# Editing a nanobody against a TerB family protein

The target is a TerB family tellurite resistance protein from Bacteroides.

Target sequence: MATDYSRLMNIINSEKERSRRMMSSLRVEDKIAILQLVCQLRLSADGSMVEERDNCVVDYVLKELGYDTNSDSGAIAGNILWNQATEANPFKAFQIVSELNRDVKNEVRVILLQICKMGGNFMNRVNIAQQIFQRTNIEYYPL

Starting nanobody, numbered sequentially along the chain: EVQLVESGGGLVQAGGSLRLSCVASGIDVGDYIFAWYRQPPGNERDWVATILSYKTEYADSVKGRFTVSRDNAKNTLYLQMNSLEPEDTATYYCWDRNTKIWGQGTLVTVSS

Predicted complex (target, then binder):
Amino acid sequence: MATDYSRLMNIINSEKERSRRMMSSLRVEDKIAILQLVCQLRLSADGSMVEERDNCVVDYVLKELGYDTNSDSGAIAGNILWNQATEANPFKAFQIVSELNRDVKNEVRVILLQICKMGGNFMNRVNIAQQIFQRTNIEYYPL
Amino acid sequence: EVQLVESGGGLVQAGGSLRLSCVASGIDVGDYIFAWYRQPPGNERDWVATILSYKTEYADSVKGRFTVSRDNAKNTLYLQMNSLEPEDTATYYCWDRNTKIWGQGTLVTVSS
């Protein structure tokens, strides 16, 4: 039982590391486009007083894109990327993400749906995520 | 050269409010990570708040009373301090995490 649990955890951790390596290797323009989609989803929150959760959203996504926001270099890079994402054209972001390969698009789906779970206004966030999926040609299915 | 200059400190009655400013030069405040620290008389420097482009963080002792913000057009950071208490008496410093530069500080005295 303990050996089976350890084996399962090793598989899960290995797949997480593979996904992060894939996402980390994306061009900066691709990362900015993905972060722009996060910006759209974050800004659509219902205005609840859950600002600490909203802060965790960006840290989570930056980590998935290969930036350790606990380190100085990762925090500085993340700060710059987020500023660029908030200024990026959302329609250009849709175009860029729509052209990413299927495995990357699936990871974008996972990230956006996970963000929907991190807040109180789940149904509204899911509706907005579905619109993003339509515009980026990402297949919607639940986690 | 990077410089941070705090201002807005002074004497205020308990329960009052005060807004501190930190004017930056040589850097763009929108691109950098900043923090406010305070040093009560005879004590070590304590962390107060941090601001990034996407989040703010506060020490438990000031949550709900203090708000950090920035105005990129003026290249200025702010610390809005409300519901001040005598234990908030300290010299307040702004700090740039990227360059590790400190400001000179501004004294806040809260009387009972």

All structures and outcomes described here come from computation, and none has been measured in an experiment.

Round 1. With S53G, in CDR2 of the binder, predicted affinity goes down. In the starting design, Ser53 hydrogen-bonds to the target's Asn79 through both its backbone and its side chain. Glycine removes the hydroxyl and makes the loop more flexible, and the variant cannot be placed on the target with confidence. Either effect could explain the loss. The starting design is retained.

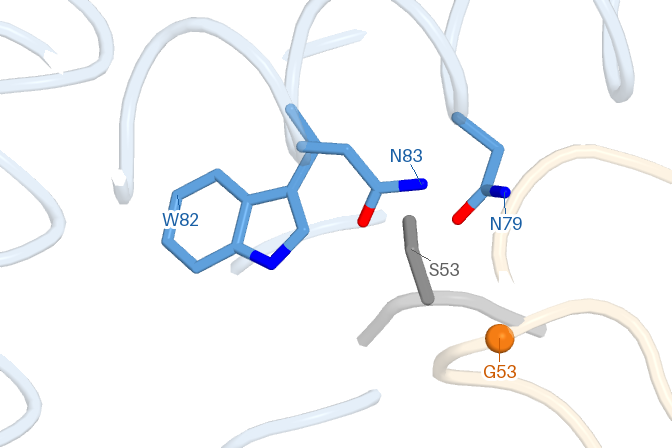
S53G beside the target's Asn79, Trp82 and Asn83, with the old side chain in gray, the new one in orange and target residues in blue. In every panel, a dashed line is a polar contact in that particular model; some don't hold up in repeat predictions, and the text doesn't count them.

Round 2. The neighboring CDR2 edit, Y54I, badly impairs predicted binding. Tyr54 lies against the target's Val58, Leu62 and Trp82, and it both touches and hydrogen-bonds to Asp59. Isoleucine is hydrophobic but shorter, with neither a flat ring nor a hydroxyl. No reliable pose emerges, which suggests that hydrophobicity alone does not satisfy this site. Tyr54 stays.

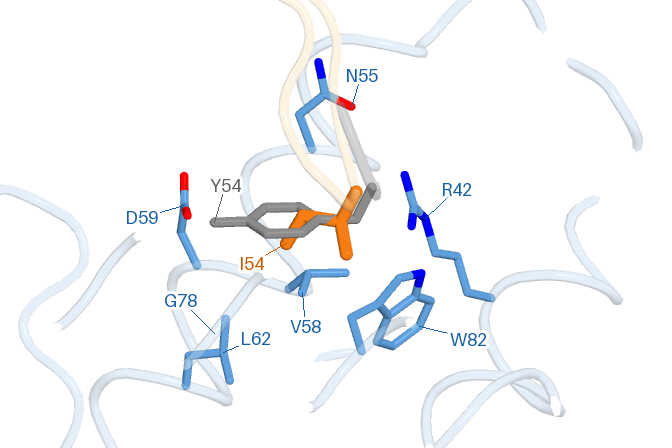
Y54I laid onto the earlier design's pose, near the target's Val58, Asp59, Leu62 and Trp82.

Round 3. G30K, in CDR1, is expected to strengthen the complex. Gly30 meets the target only through a backbone hydrogen bond to Asn83. Lysine keeps that bond and extends its long, positively charged side chain to form a salt bridge with the target's Glu87. The gain probably comes from adding a charge pair without giving up the existing contact. This variant becomes the best design so far.

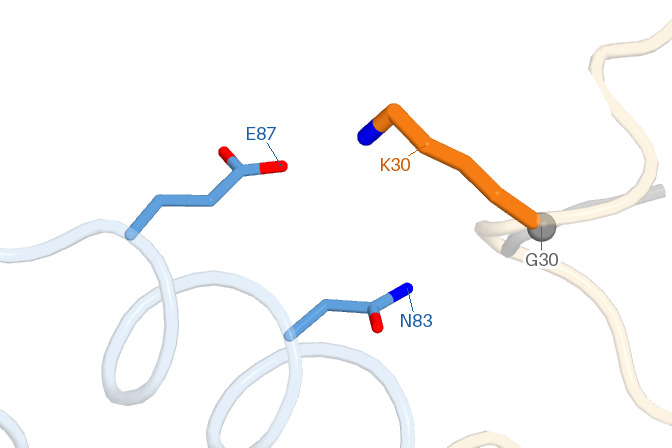
G30K with the target's Asn83 and Glu87.

Round 4. For V29I, also in CDR1, the predicted effect on binding is favorable. Neither valine nor isoleucine makes a lasting contact with the target here. Elsewhere, the binder's Ser53 gives up its hydrogen bond to the backbone of the target's Asn79 and gains one to Asn83. The larger side chain may adjust how the loops sit, although the contacts do not establish a cause. V29I is carried forward with G30K.

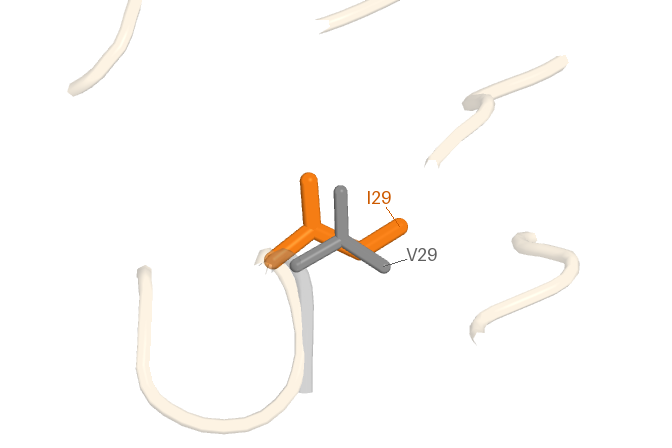
V29I, with no target residue close enough to be drawn.

Round 5. The modeled complex suggests that I33M greatly loosens binding relative to the best design so far. Ile33, in CDR1, rests on Ala75, Ile76 and Asn79 along a target helix. Methionine is also nonpolar, but it is longer, unbranched and more flexible, and the variant has no dependable pose. The patch seems to favor isoleucine's compact shape, and the edit is dropped.

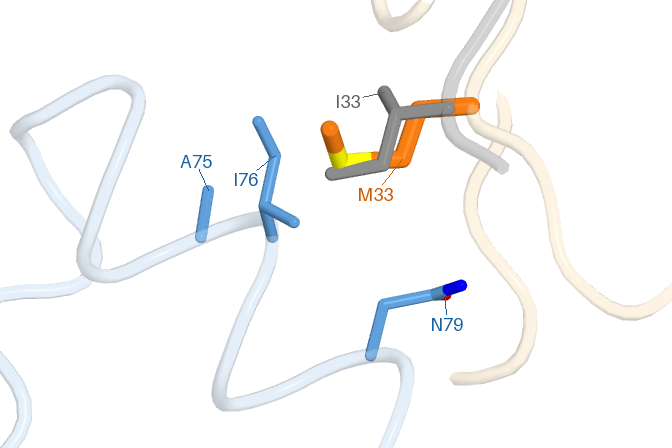
I33M with the target's Ala75, Ile76 and Asn79.

Round 6. The Y54L variant has far lower predicted affinity than the best design so far. Leucine branches farther from the backbone than isoleucine does, yet again the binder's position becomes uncertain. A likely reason is that neither aliphatic residue can cover the target's Val58, Leu62 and Trp82 as the ring does, and neither can donate a hydrogen bond to Asp59. Tyrosine is kept.

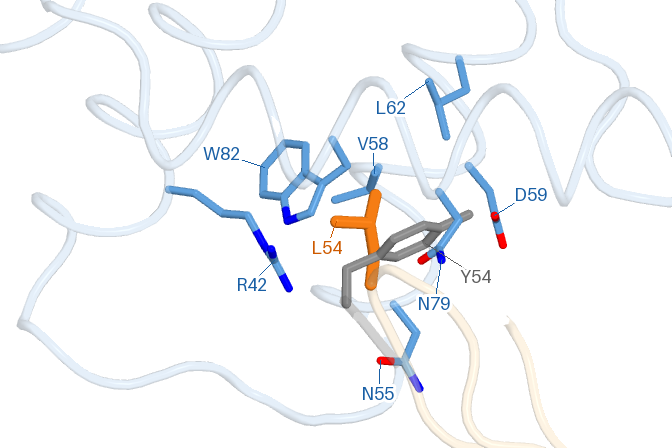
Y54L superimposed on the earlier design's pose, among the target's Val58, Asp59, Leu62 and Trp82.

Round 7. Predicted affinity falls with K30S. Serine preserves the backbone hydrogen bond to the target's Asn83, but loses lysine's packing against that residue and its salt bridge with Glu87. The binder's Ser53 also switches from Asn83 back to the backbone of Asn79. Since glycine and serine both keep the backbone bond at position 30, lysine's advantage appears to lie in its reach and charge. Lys30 remains.

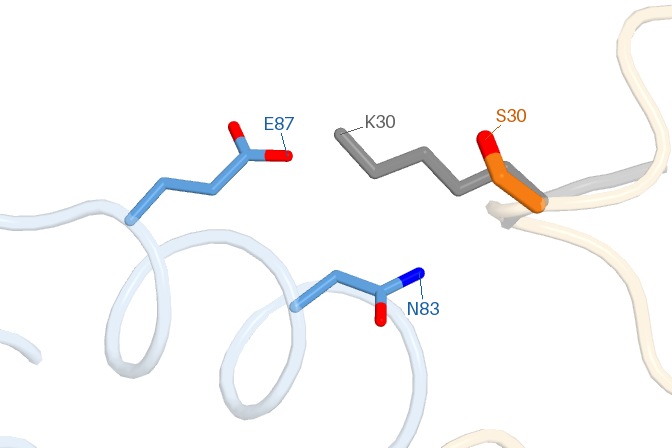
K30S with the target's Asn83 and Glu87.

Round 8. Y54K leaves predicted binding severely impaired. Lysine could in principle pair with the target's Asp59, to which Tyr54 hydrogen-bonds, but no convincing pose is found. A thin, flexible chain is probably a poor substitute for a ring against Val58, Leu62 and Trp82, and its charge may be unwelcome among these nonpolar side chains. The edit is not kept.

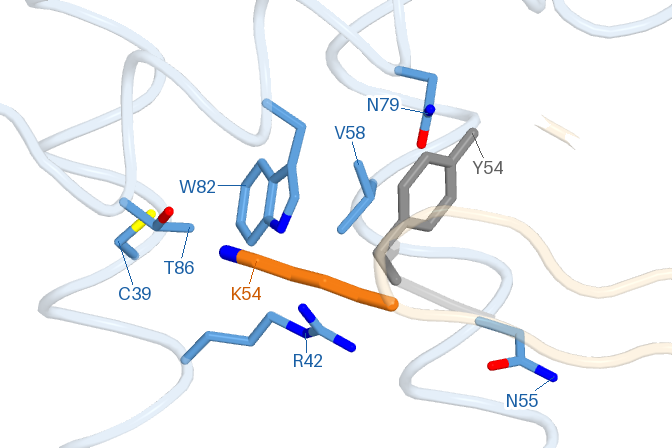
Y54K laid onto the earlier design's pose, near the target's Arg42, Asn55, Val58 and Trp82.

Round 9. I33V is expected to weaken the complex greatly. Valine, one carbon smaller than isoleucine, still touches the target's Asn79 but no longer reaches Ala75 or Ile76. The binder's Leu52 now contacts Ala75 and Ser53 regains its bond to the Asn79 backbone, while Asp31 and Ser53 both lose hydrogen bonds to Asn83. Together with the methionine result, this suggests that position 33 needs both the length and the branching of isoleucine, which stays.

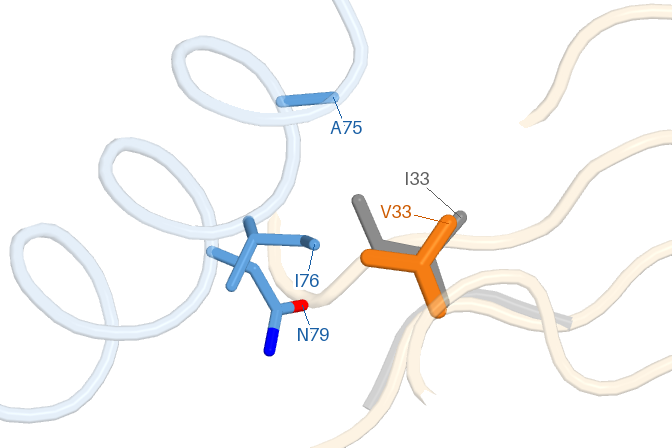
I33V with the target's Ala75, Ile76 and Asn79.

Round 10. For S53H, the predicted effect is strongly unfavorable. Histidine keeps the backbone hydrogen bond to the target's Asn79, still bonds to Asn83, and adds packing against Trp82 and Asn83. However, serine's side-chain hydrogen bond to Asn79 disappears, and the ring may crowd the site. Glycine lacks that bond too, so a small hydroxyl group seems to matter more here than added contact surface. Ser53 is retained.

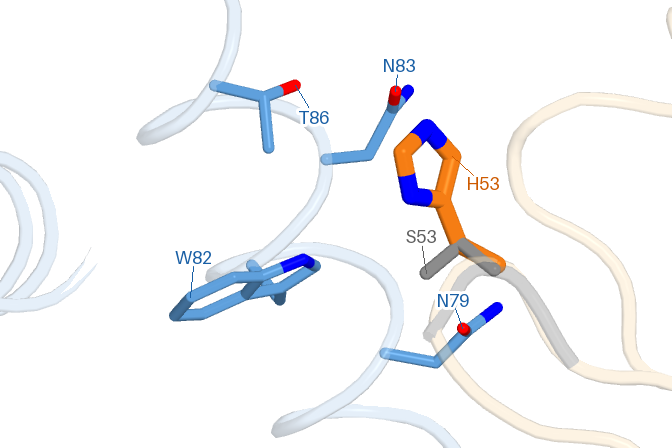
S53H with the target's Asn79, Trp82, Asn83 and Thr86.

Round 11. Modeling suggests that L52E, in CDR2, loosens binding. Leucine and glutamate each only graze the target's Asn79, so the direct contact hardly changes. Nearby, the binder's Ile33 loses touch with Ile76, and Ser53 trades its bond to Asn83 for one to the Asn79 backbone. Leucine may help support these neighbors in a way that a charged side chain cannot. The edit is discarded.

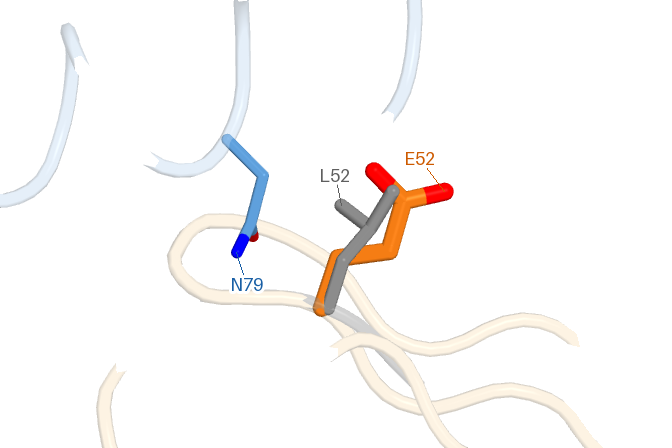
L52E beside the target's Asn79.

Round 12. The Y32H variant has higher predicted affinity than the best design so far. This CDR1 position only brushes the target's Asn79, whether it holds tyrosine or the smaller histidine. The contacts therefore do not explain the improvement. Y32H joins V29I and G30K in the design carried forward.

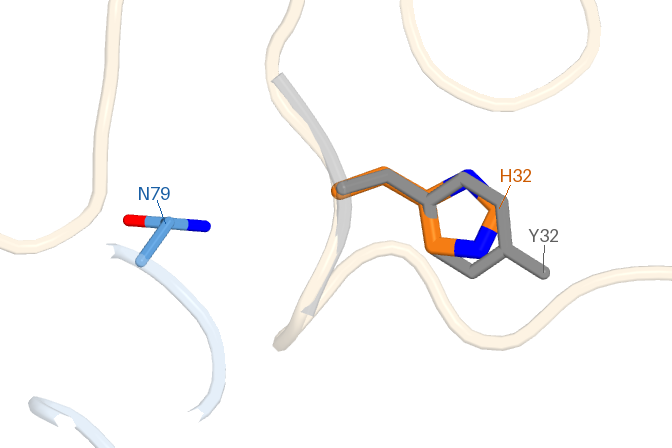
Y32H beside the target's Asn79.

Round 13. Predicted affinity drops sharply with Y54S. In the best design so far, Tyr54 has its earlier contacts and also a backbone hydrogen bond to the target's Arg42. Serine offers a hydroxyl, but probably holds it too close to the backbone to reach Asp59, and has little surface for Val58, Leu62 and Trp82. The pose is again unreliable. The substitutions tried here suggest a need for tyrosine's ring, perhaps together with its hydroxyl, and Tyr54 stays.

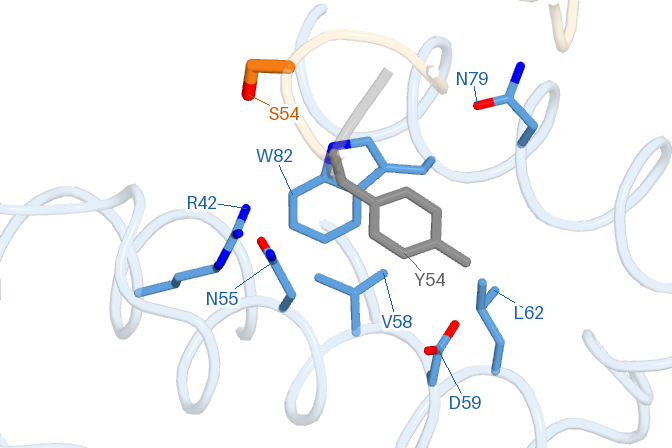
Y54S superimposed on the earlier design's pose, near the target's Arg42, Val58, Asp59, Leu62 and Trp82.

Round 14. With K55T, in CDR2, predicted binding is heavily impaired. Lys55 runs alongside the target's Asn55 and forms a salt bridge with Asp59, the same residue that Tyr54 engages. Threonine is short and uncharged, and the variant settles into no trustworthy pose. Losing the charge pair is a plausible cause, although this edit cannot separate charge from length. Lys55 is kept.

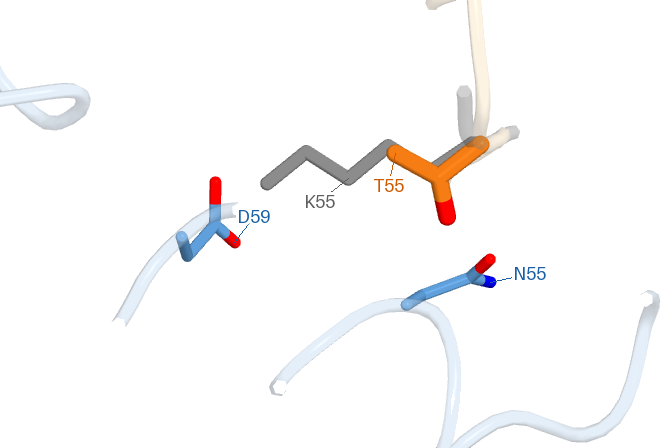
K55T laid onto the earlier design's pose, with the target's Asn55 and Asp59.

Round 15. D31Y, in CDR1, is expected to leave the strength of the complex about the same. Both residues make a backbone hydrogen bond to the target's Asn79. Aspartate also hydrogen-bonds to Asn83, whereas tyrosine leans against Asn83 and hydrogen-bonds to Glu87, and the binder's Leu52 comes to rest on Asn79. The gains and losses appear to balance. With no clear advantage from the edit, Asp31 remains.

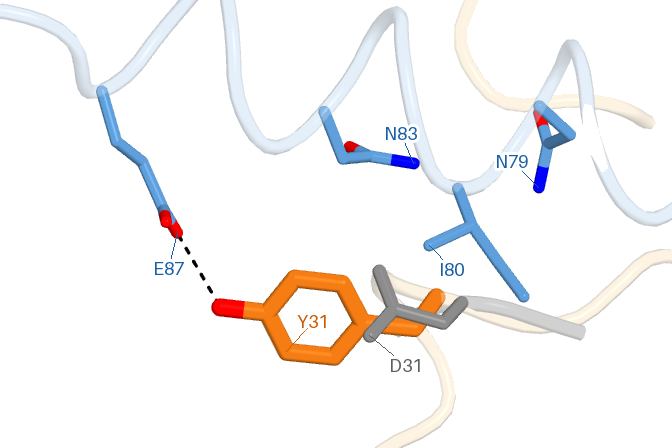
D31Y with the target's Asn79, Ile80, Asn83 and Glu87.

Round 16. For I33V, now made in the design carrying Y32H, the predicted effect is strongly unfavorable. As in round 9, valine keeps contact with the target's Asn79 and loses Ala75 and Ile76. This time no other contacts shift, which supports the inference that the lost nonpolar packing is itself costly. Ile33 is retained.

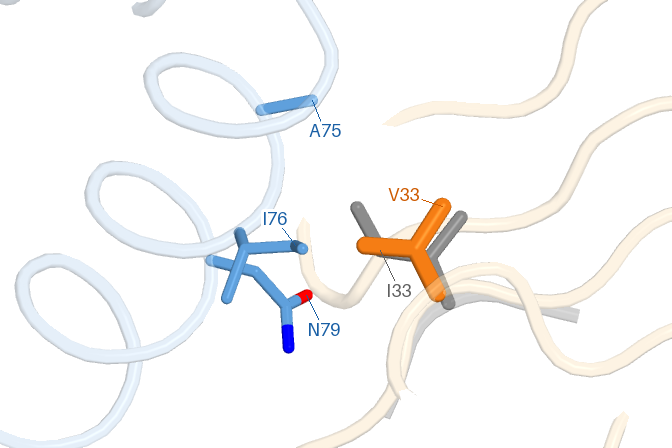
I33V with the target's Ala75, Ile76 and Asn79.

The best design overall is V29I+G30K+Y32H. It is predicted to bind far better than the starting nanobody, and its interface is modeled with confidence.

Final sequence: EVQLVESGGGLVQAGGSLRLSCVASGIDIKDHIFAWYRQPPGNERDWVATILSYKTEYADSVKGRFTVSRDNAKNTLYLQMNSLEPEDTATYYCWDRNTKIWGQGTLVTVSS

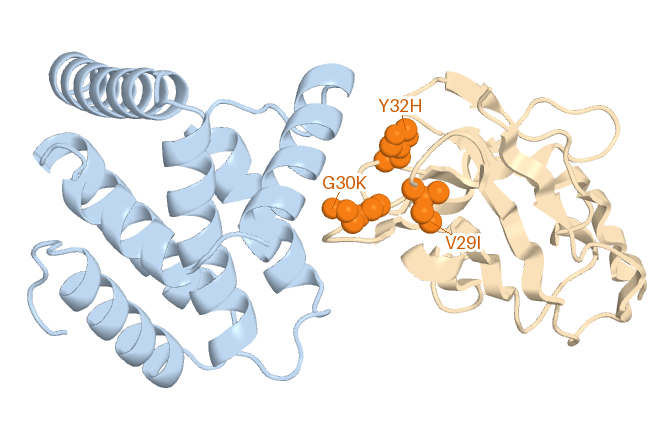
The whole final complex, with the target in pale blue, the binder in pale orange and the side chains that differ from the start as orange spheres.

Against this largely helical site, the predictions favor closely fitted side chains at binder positions 33, 53, 54 and 55. Isoleucine at 33 covers the target's Ala75, Ile76 and Asn79, and a small serine at 53 hydrogen-bonds to Asn79 and Asn83. Tyrosine at 54 spans Val58, Leu62 and Trp82 while bonding to Asp59, which also pairs with a long, positive lysine at 55.

The predictions also favor positive charge at binder position 30, where lysine reaches the target's Glu87. In CDR3, Arg97 and Lys100 form salt bridges with the target's Asp72, and Asn98 touches Ile76, but these positions were not edited and their importance is untested. Binder position 31 accepts aspartate or tyrosine, both keeping the backbone bond to Asn79. Isoleucine at 29 and histidine at 32 are favored despite little or no direct contact.

The changes that the predictions argue against are replacing the Tyr54 ring with an aliphatic, charged or small polar side chain, shortening or lengthening Ile33, removing or enlarging the Ser53 side chain, exchanging Lys30 or Lys55 for a short neutral residue, and putting a negative charge in place of Leu52.